Side-chain swaps in a nanobody against the putative mRNA interferase YoeB

A tyrosine sits on a strand of the target, the putative mRNA interferase YoeB from Bacteroidota, with lysines just before it and leucine-rich, partly acidic helices making up much of the remaining site.

Target sequence: MEDETYKLKYSDEYLNHLKKHLKSGQRKVLAKIDSLLDEIETHPTTGTGQVEPLKGYGERNVYSRRIDKKHRLTYEVFEEERYIEILSAYGHYE

Starting nanobody: EVQLVESGGGVVQPGGSLRLSCAASGFTFALYNMYWYRQAAGIERELIARISFIGNIYYVDSVKGRFTISRDNSENTMYLQMNSLRAEDTGLYYCAKDAPAGDVTVDGIWGQGTLVTVSS

Predicted structure:
Amino acid sequence: MEDETYKLKYSDEYLNHLKKHLKSGQRKVLAKIDSLLDEIETHPTTGTGQVEPLKGYGERNVYSRRIDKKHRLTYEVFEEERYIEILSAYGHYE
Amino acid sequence: EVQLVESGGGVVQPGGSLRLSCAASGFTFALYNMYWYRQAAGIERELIARISFIGNIYYVDSVKGRFTISRDNSENTMYLQMNSLRAEDTGLYYCAKDAPAGDVTVDGIWGQGTLVTVSS
Repeated sequence: MEDETYKLKYSDEYLNHLKKHLKSGQRKVLAKIDSLLDEIETHPTTGTGQVEPLKGYGERNVYSRRIDKKHRLTYEVFEEERYIEILSAYGHYE
Repeated sequence: EVQLVESGGGVVQPGGSLRLSCAASGFTFALYNMYWYRQAAGIERELIARISFIGNIYYVDSVKGRFTISRDNSENTMYLQMNSLRAEDTGLYYCAKDAPAGDVTVDGIWGQGTLVTVSS
């Protein structure tokens, strides 16, 4: 078990996305988000959800994980500060 | 302003029970994972229990089966029911709203804690 965890900070956009899923009764989506956050706290760049770095953010370390076929969880890793900002949890473009 | 206020601590005998509360304000409580920590004299705070925003629960082995974490999102409150208390459970008990790294949270958002003393 990894003993060191990362601090999670939630963006306003993520919080709005989470509210949407809660209001819509999206139980499986919410359960996957919960599972992904648990993994991200301990191993932010490995695990389930087809973890991949996102292009187009320059030097920012932004990653994506699959929630389901419609939705992705995106987040930024700040390794030196040992925290992660959760950026979005609704929709995707592929 | 984010505030977390712990209460319900006290002095109990070994084998006794206490119920702790964490009253939260200043943020949308229902969207956050919530955590209980404790700190015995001379050691760092340790995570003891977590309850996620959808109600999934984790306990450390030393409290598993004796402690029960719960939350009431309508009251913005998290609880810790502590049964079968032991002397080694003595300490200050804190709640937190962010996953801390080590023994410190980002922005230092801890309550004052509530003291639990287990003694005969």

The structures and binding effects here are all computed, so treat them as plausible guesses and not as measurements. Numbering is sequential along each chain, with no antibody scheme. Each variant is built on and compared with the reference, meaning the best design so far.

Affinity after swapping tyrosine 32 to valine in the binder's CDR1 is predicted to fall sharply. The tyrosine lies against target Tyr10 and Leu15, whereas valine, presumably too short, holds no lasting contact. New contacts elsewhere do not compensate, and Tyr32 stays.

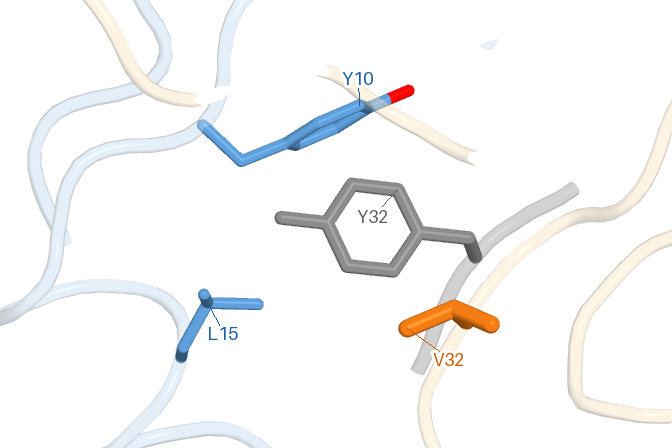
Tyrosine 32 to valine beside target Tyr10 and Leu15, with the old side chain gray, the new one orange and target residues blue. Each close-up shows one of several predicted models, with close polar atoms joined by dashes; some don't hold up in repeat predictions, and the text doesn't count them.

The arginine 50 to threonine mutant, in CDR2, should bind about as well as the reference. A salt bridge to target Asp38 disappears, suggesting that this charge pair adds little here. The swap is not kept.

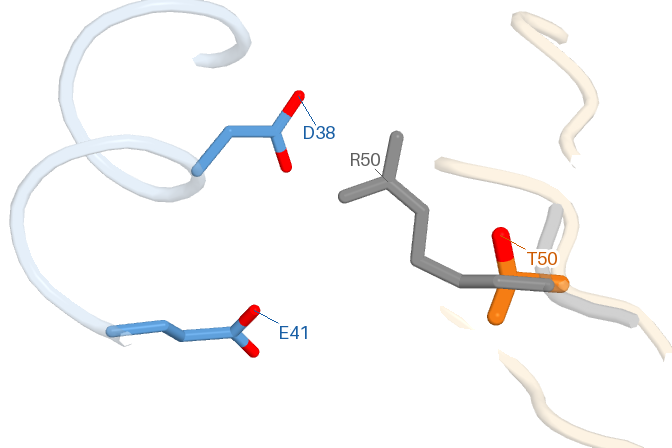
Arginine 50 to threonine, with target Asp38 and Glu41.

With aspartate 98 to glutamate and alanine 99 to proline in CDR3, the modelled binder appears to match the reference. The longer acid trades a graze of target Leu8 for a salt bridge to Lys7, while proline rests on target Glu41 as alanine does. Neither is carried forward.

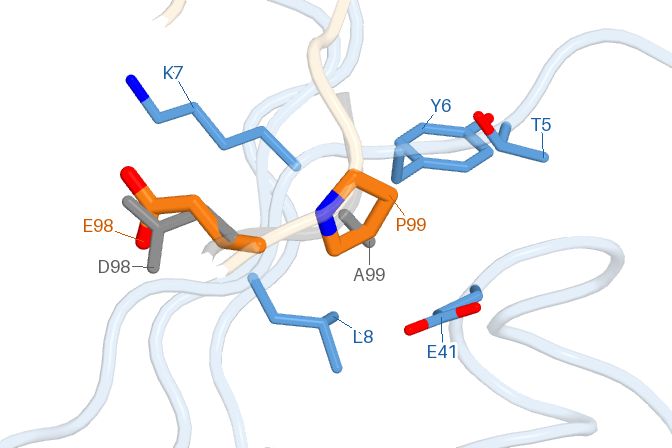
Aspartate 98 to glutamate and alanine 99 to proline, with target Lys7, Leu8 and Glu41.

Following leucine 31 to histidine and asparagine 33 to valine in CDR1, predicted affinity drops steeply. Leu31 normally nestles against target Leu15, Leu18 and Lys19, while Asn33 only skims the surface. The variant cannot be placed reliably on the target. Polar histidine may suit that greasy patch poorly, but either swap could be responsible.

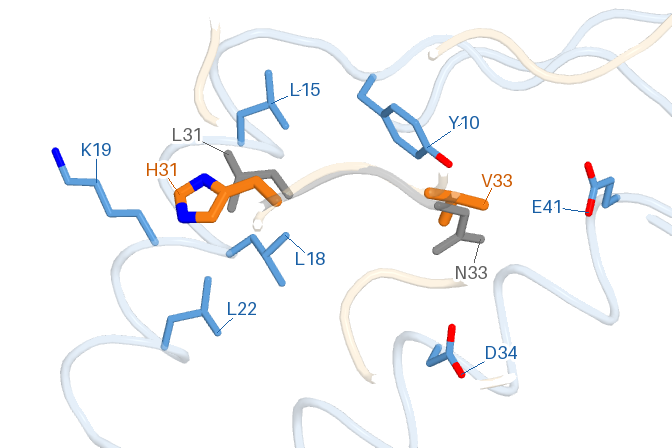
Leucine 31 to histidine and asparagine 33 to valine, with target Tyr10, Leu15, Leu18, Lys19 and Asp34.

The asparagine 33 to phenylalanine mutant should bind much as the reference does. The ring turns glancing contacts into closer ones with target Asp34 and Leu37, but binder Ile54 lets go of target Leu30. These effects may cancel, and Asn33 stays.

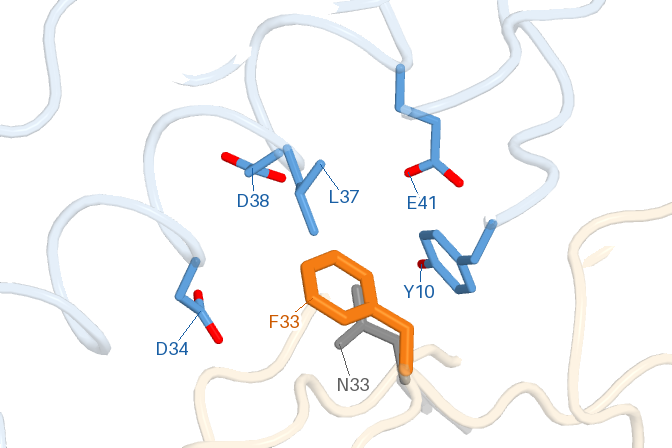
Asparagine 33 to phenylalanine, with target Tyr10, Asp34 and Leu37.

With tyrosine 32 to glutamate and, in CDR3, valine 106 to tryptophan, the binder is predicted to underperform the reference badly. Tryptophan meets target Lys7 just as valine does, but glutamate abandons target Tyr10 and Leu15. Given the earlier valine result at 32, the missing ring is the likelier cause.

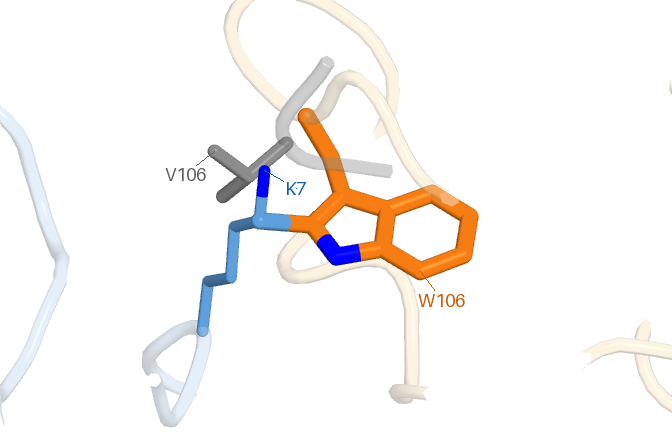
Valine 106 to tryptophan, with target Lys7.

Computed affinity after phenylalanine 53 to histidine in CDR2 decreases greatly. Phenylalanine sits among Leu18, Leu30, Ile33 and Asp34 on the target's helices, and with histidine no dependable binding arrangement emerges. This mostly hydrophobic spot probably needs a nonpolar side chain, and a ring shape alone is not enough.

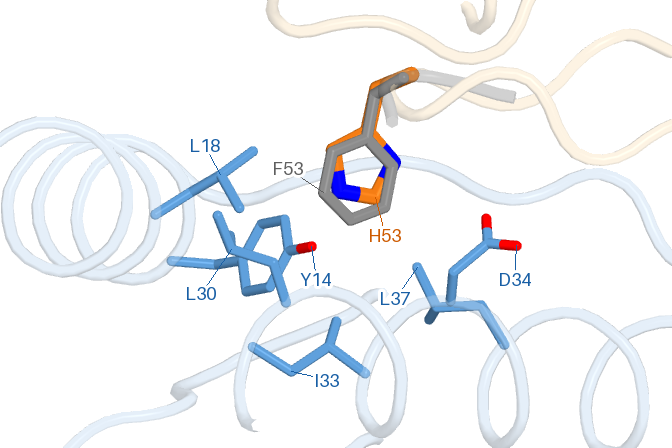
Phenylalanine 53 to histidine, with target Leu18, Leu30, Ile33 and Asp34.

The glycine 108 to tyrosine mutant, in CDR3, is expected to bind more avidly than the reference. Glycine makes no persistent contact, while tyrosine leans on target Lys7, whose long hydrocarbon stem suits an aromatic ring. The binder also shifts: its Arg50 gains a salt bridge to target Glu41, and its Asp98 contacts and hydrogen-bonds target Tyr10. The benefit may therefore be partly indirect. This variant becomes the reference.

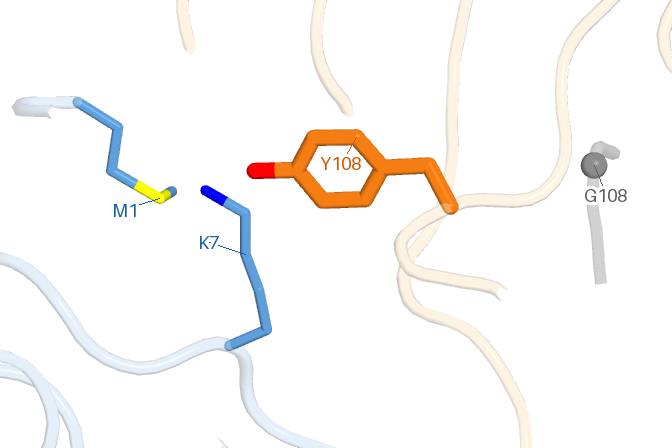
Glycine 108 to tyrosine, with the old binder overlaid on the new pose beside target Met1 and Lys7.

With leucine 31 to phenylalanine and tyrosine 35 to phenylalanine in CDR1, the modelled binder appears to fall short of the reference. Phe31 touches the same target residues as leucine (Leu15, Leu18, Lys19 and Leu22), and position 35 loses a faint contact with target Glu41. These small differences do not clearly explain the decline.

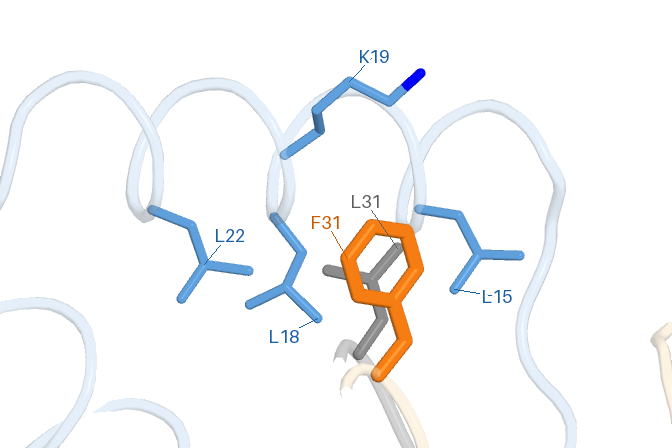
Leucine 31 to phenylalanine, with target Leu15, Leu18, Lys19 and Leu22.

Affinity following alanine 101 to leucine in CDR3 is predicted to decrease. Leucine keeps the contacts with target Lys9 and Glu85 and adds Ser11, but loses the backbone-to-backbone hydrogen bond with target Tyr10. Its bulk probably holds the loop off the strand.

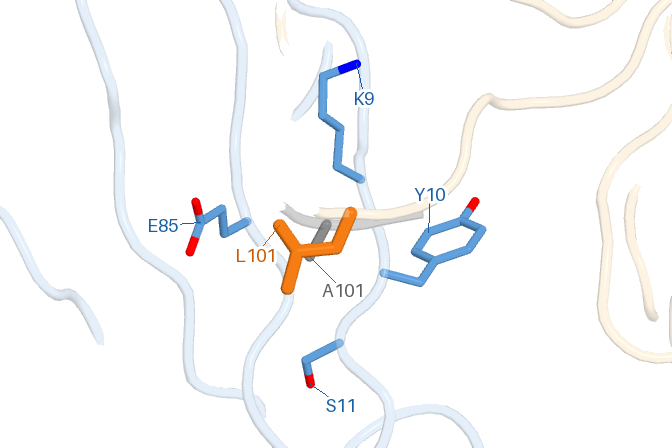
Alanine 101 to leucine, with target Lys9, Tyr10, Ser11 and Glu85.

The serine 52 to phenylalanine mutant, in CDR2, is expected to bind far less avidly than the reference. Serine hydrogen-bonds target Asp34, whereas the ring simply lies across Asp34, Leu37 and Asp38. CDR3 also loses contacts with target Lys7, Lys9 and Tyr83. Covering acids with a bulky nonpolar group is likely costly, despite new hydrogen bonds elsewhere.

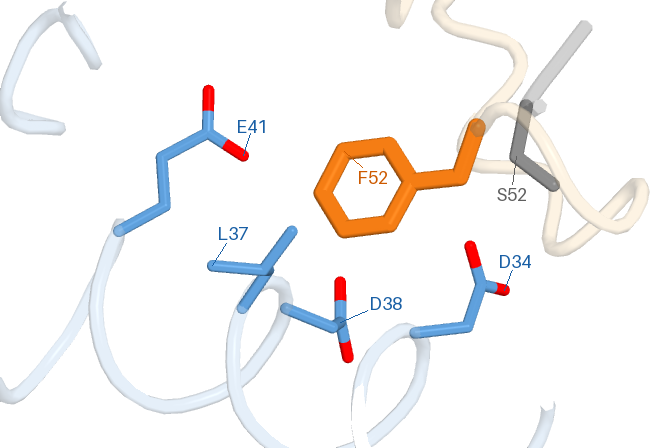
Serine 52 to phenylalanine, with target Asp34, Leu37 and Asp38.

With proline 100 to arginine and threonine 105 to glycine in CDR3, the binder is predicted to outbind the reference. Proline only brushes the strand, while arginine forms a salt bridge with target Asp12 and lies against Leu15. Gly105 makes a backbone hydrogen bond to target Lys9, where threonine has no regular partner. Neighbouring contacts reshuffle, with binder Asp107 gaining a salt bridge to target Lys7. Credit cannot be divided, and both swaps enter the reference.

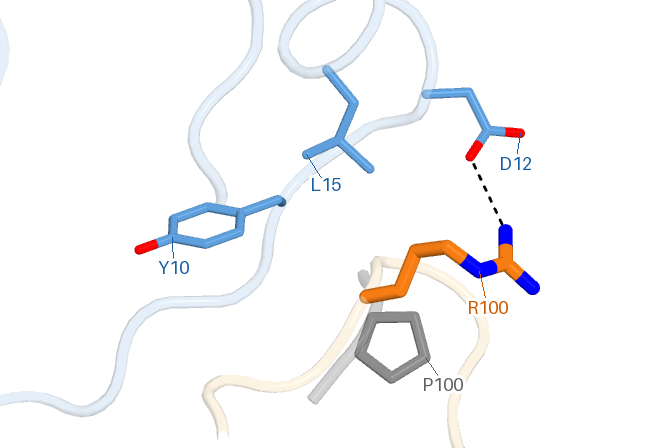
Proline 100 to arginine, with target Tyr10, Asp12 and Leu15.

Predicted affinity after valine 106 to phenylalanine is roughly maintained. The ring keeps valine's contact with target Tyr83 and reaches Glu81. The loop gains contacts with target Leu8 but loses one with Glu85, apparently an even trade. Val106 stays.

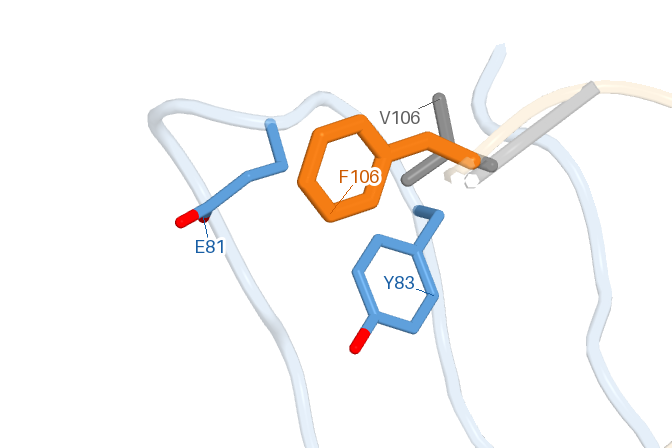
Valine 106 to phenylalanine, with target Glu81 and Tyr83.

The mutant combining alanine 99 to proline and arginine 100 to asparagine is expected to bind about like the reference. Proline preserves the contact with target Lys9 and the backbone bond to Tyr10. Asparagine gives up the salt bridge to target Asp12 and only grazes Leu15, so that bridge seems dispensable, at least alongside Pro99. The reference is unchanged.

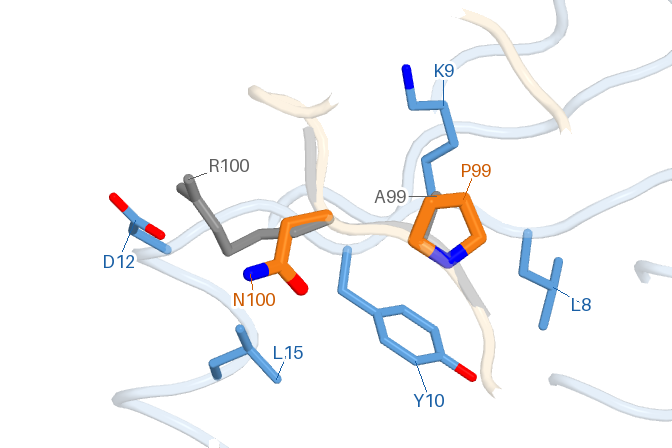
Alanine 99 to proline and arginine 100 to asparagine, with target Lys9, Tyr10, Asp12 and Leu15.

With tyrosine 32 to glutamine and, in CDR3, aspartate 103 to glutamine, the modelled binder appears to underperform the reference. Position 103 keeps its backbone bond to target Lys9, though nearby contacts rearrange. Gln32 scarcely reaches target Tyr10 and Leu15, which again points to the lost ring without isolating it.

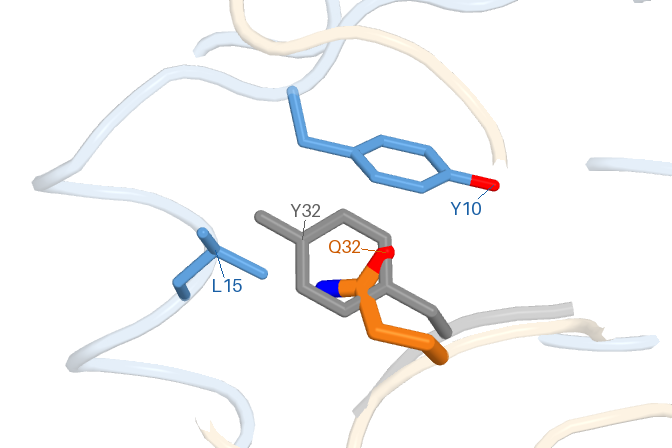
Tyrosine 32 to glutamine, with target Tyr10 and Leu15.

Following tyrosine 35 to asparagine and aspartate 98 to tryptophan, computed affinity decreases. Position 35 loses its light touch on target Glu41. Tryptophan spreads over target Lys7, Leu8, Tyr10 and Glu41 but forfeits aspartate's hydrogen bond to Tyr10. Binder Tyr108 also leaves target Lys7, and binder Arg50 loses its bridge to Asp38. Crowding is a plausible cause, though either swap may contribute.

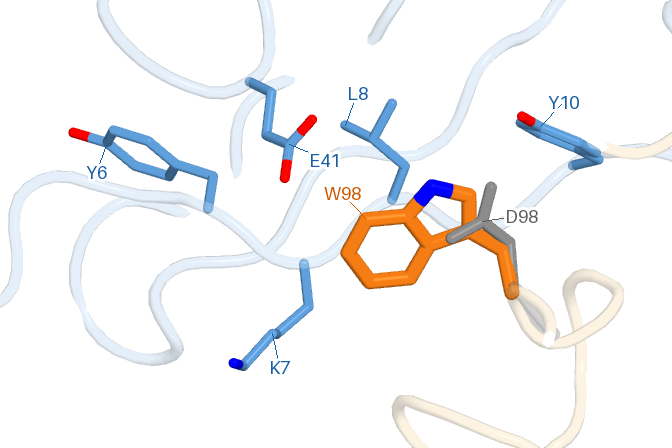
Aspartate 98 to tryptophan, with target Lys7, Leu8, Tyr10 and Glu41.

The best design overall carries glycine 108 to tyrosine, proline 100 to arginine and threonine 105 to glycine. It is predicted to bind far better than the start, with a confidently modelled interface.

Final nanobody: EVQLVESGGGVVQPGGSLRLSCAASGFTFALYNMYWYRQAAGIERELIARISFIGNIYYVDSVKGRFTISRDNSENTMYLQMNSLRAEDTGLYYCAKDARAGDVGVDYIWGQGTLVTVSS

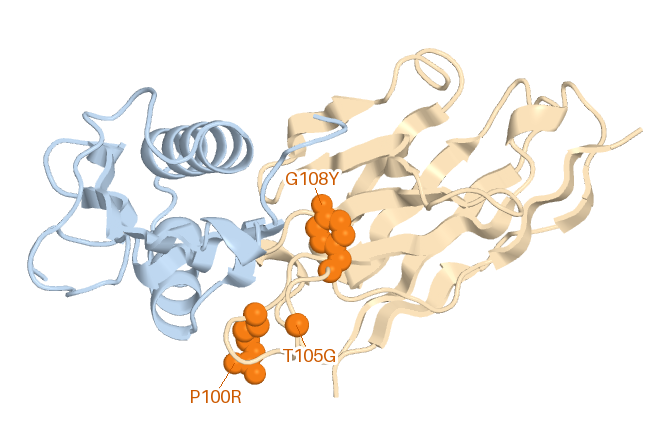
The final complex, with the target pale blue, the binder pale orange and side chains that differ from the start as orange spheres.

On the target's helices, the predictions favor nonpolar binder residues: Phe53 among Leu18, Leu30 and Ile33, and probably Leu31 against Leu15 and Leu18. They also favor an aromatic Tyr32 spanning target Tyr10 and Leu15, and a small hydrogen-bonding Ser52 facing target Asp34. Along the strand, they favor a CDR3 whose backbone bonds to target Lys9 and Tyr10, with small Ala101, perhaps Gly105 and Asp98, and Tyr108 against target Lys7. Binder positions 33, 50, 99, 100 and 106 look more forgiving. Avoid removing the ring at 32, adding polarity at 53, or trading the hydrogen bonds at 52 and 101 for bulk.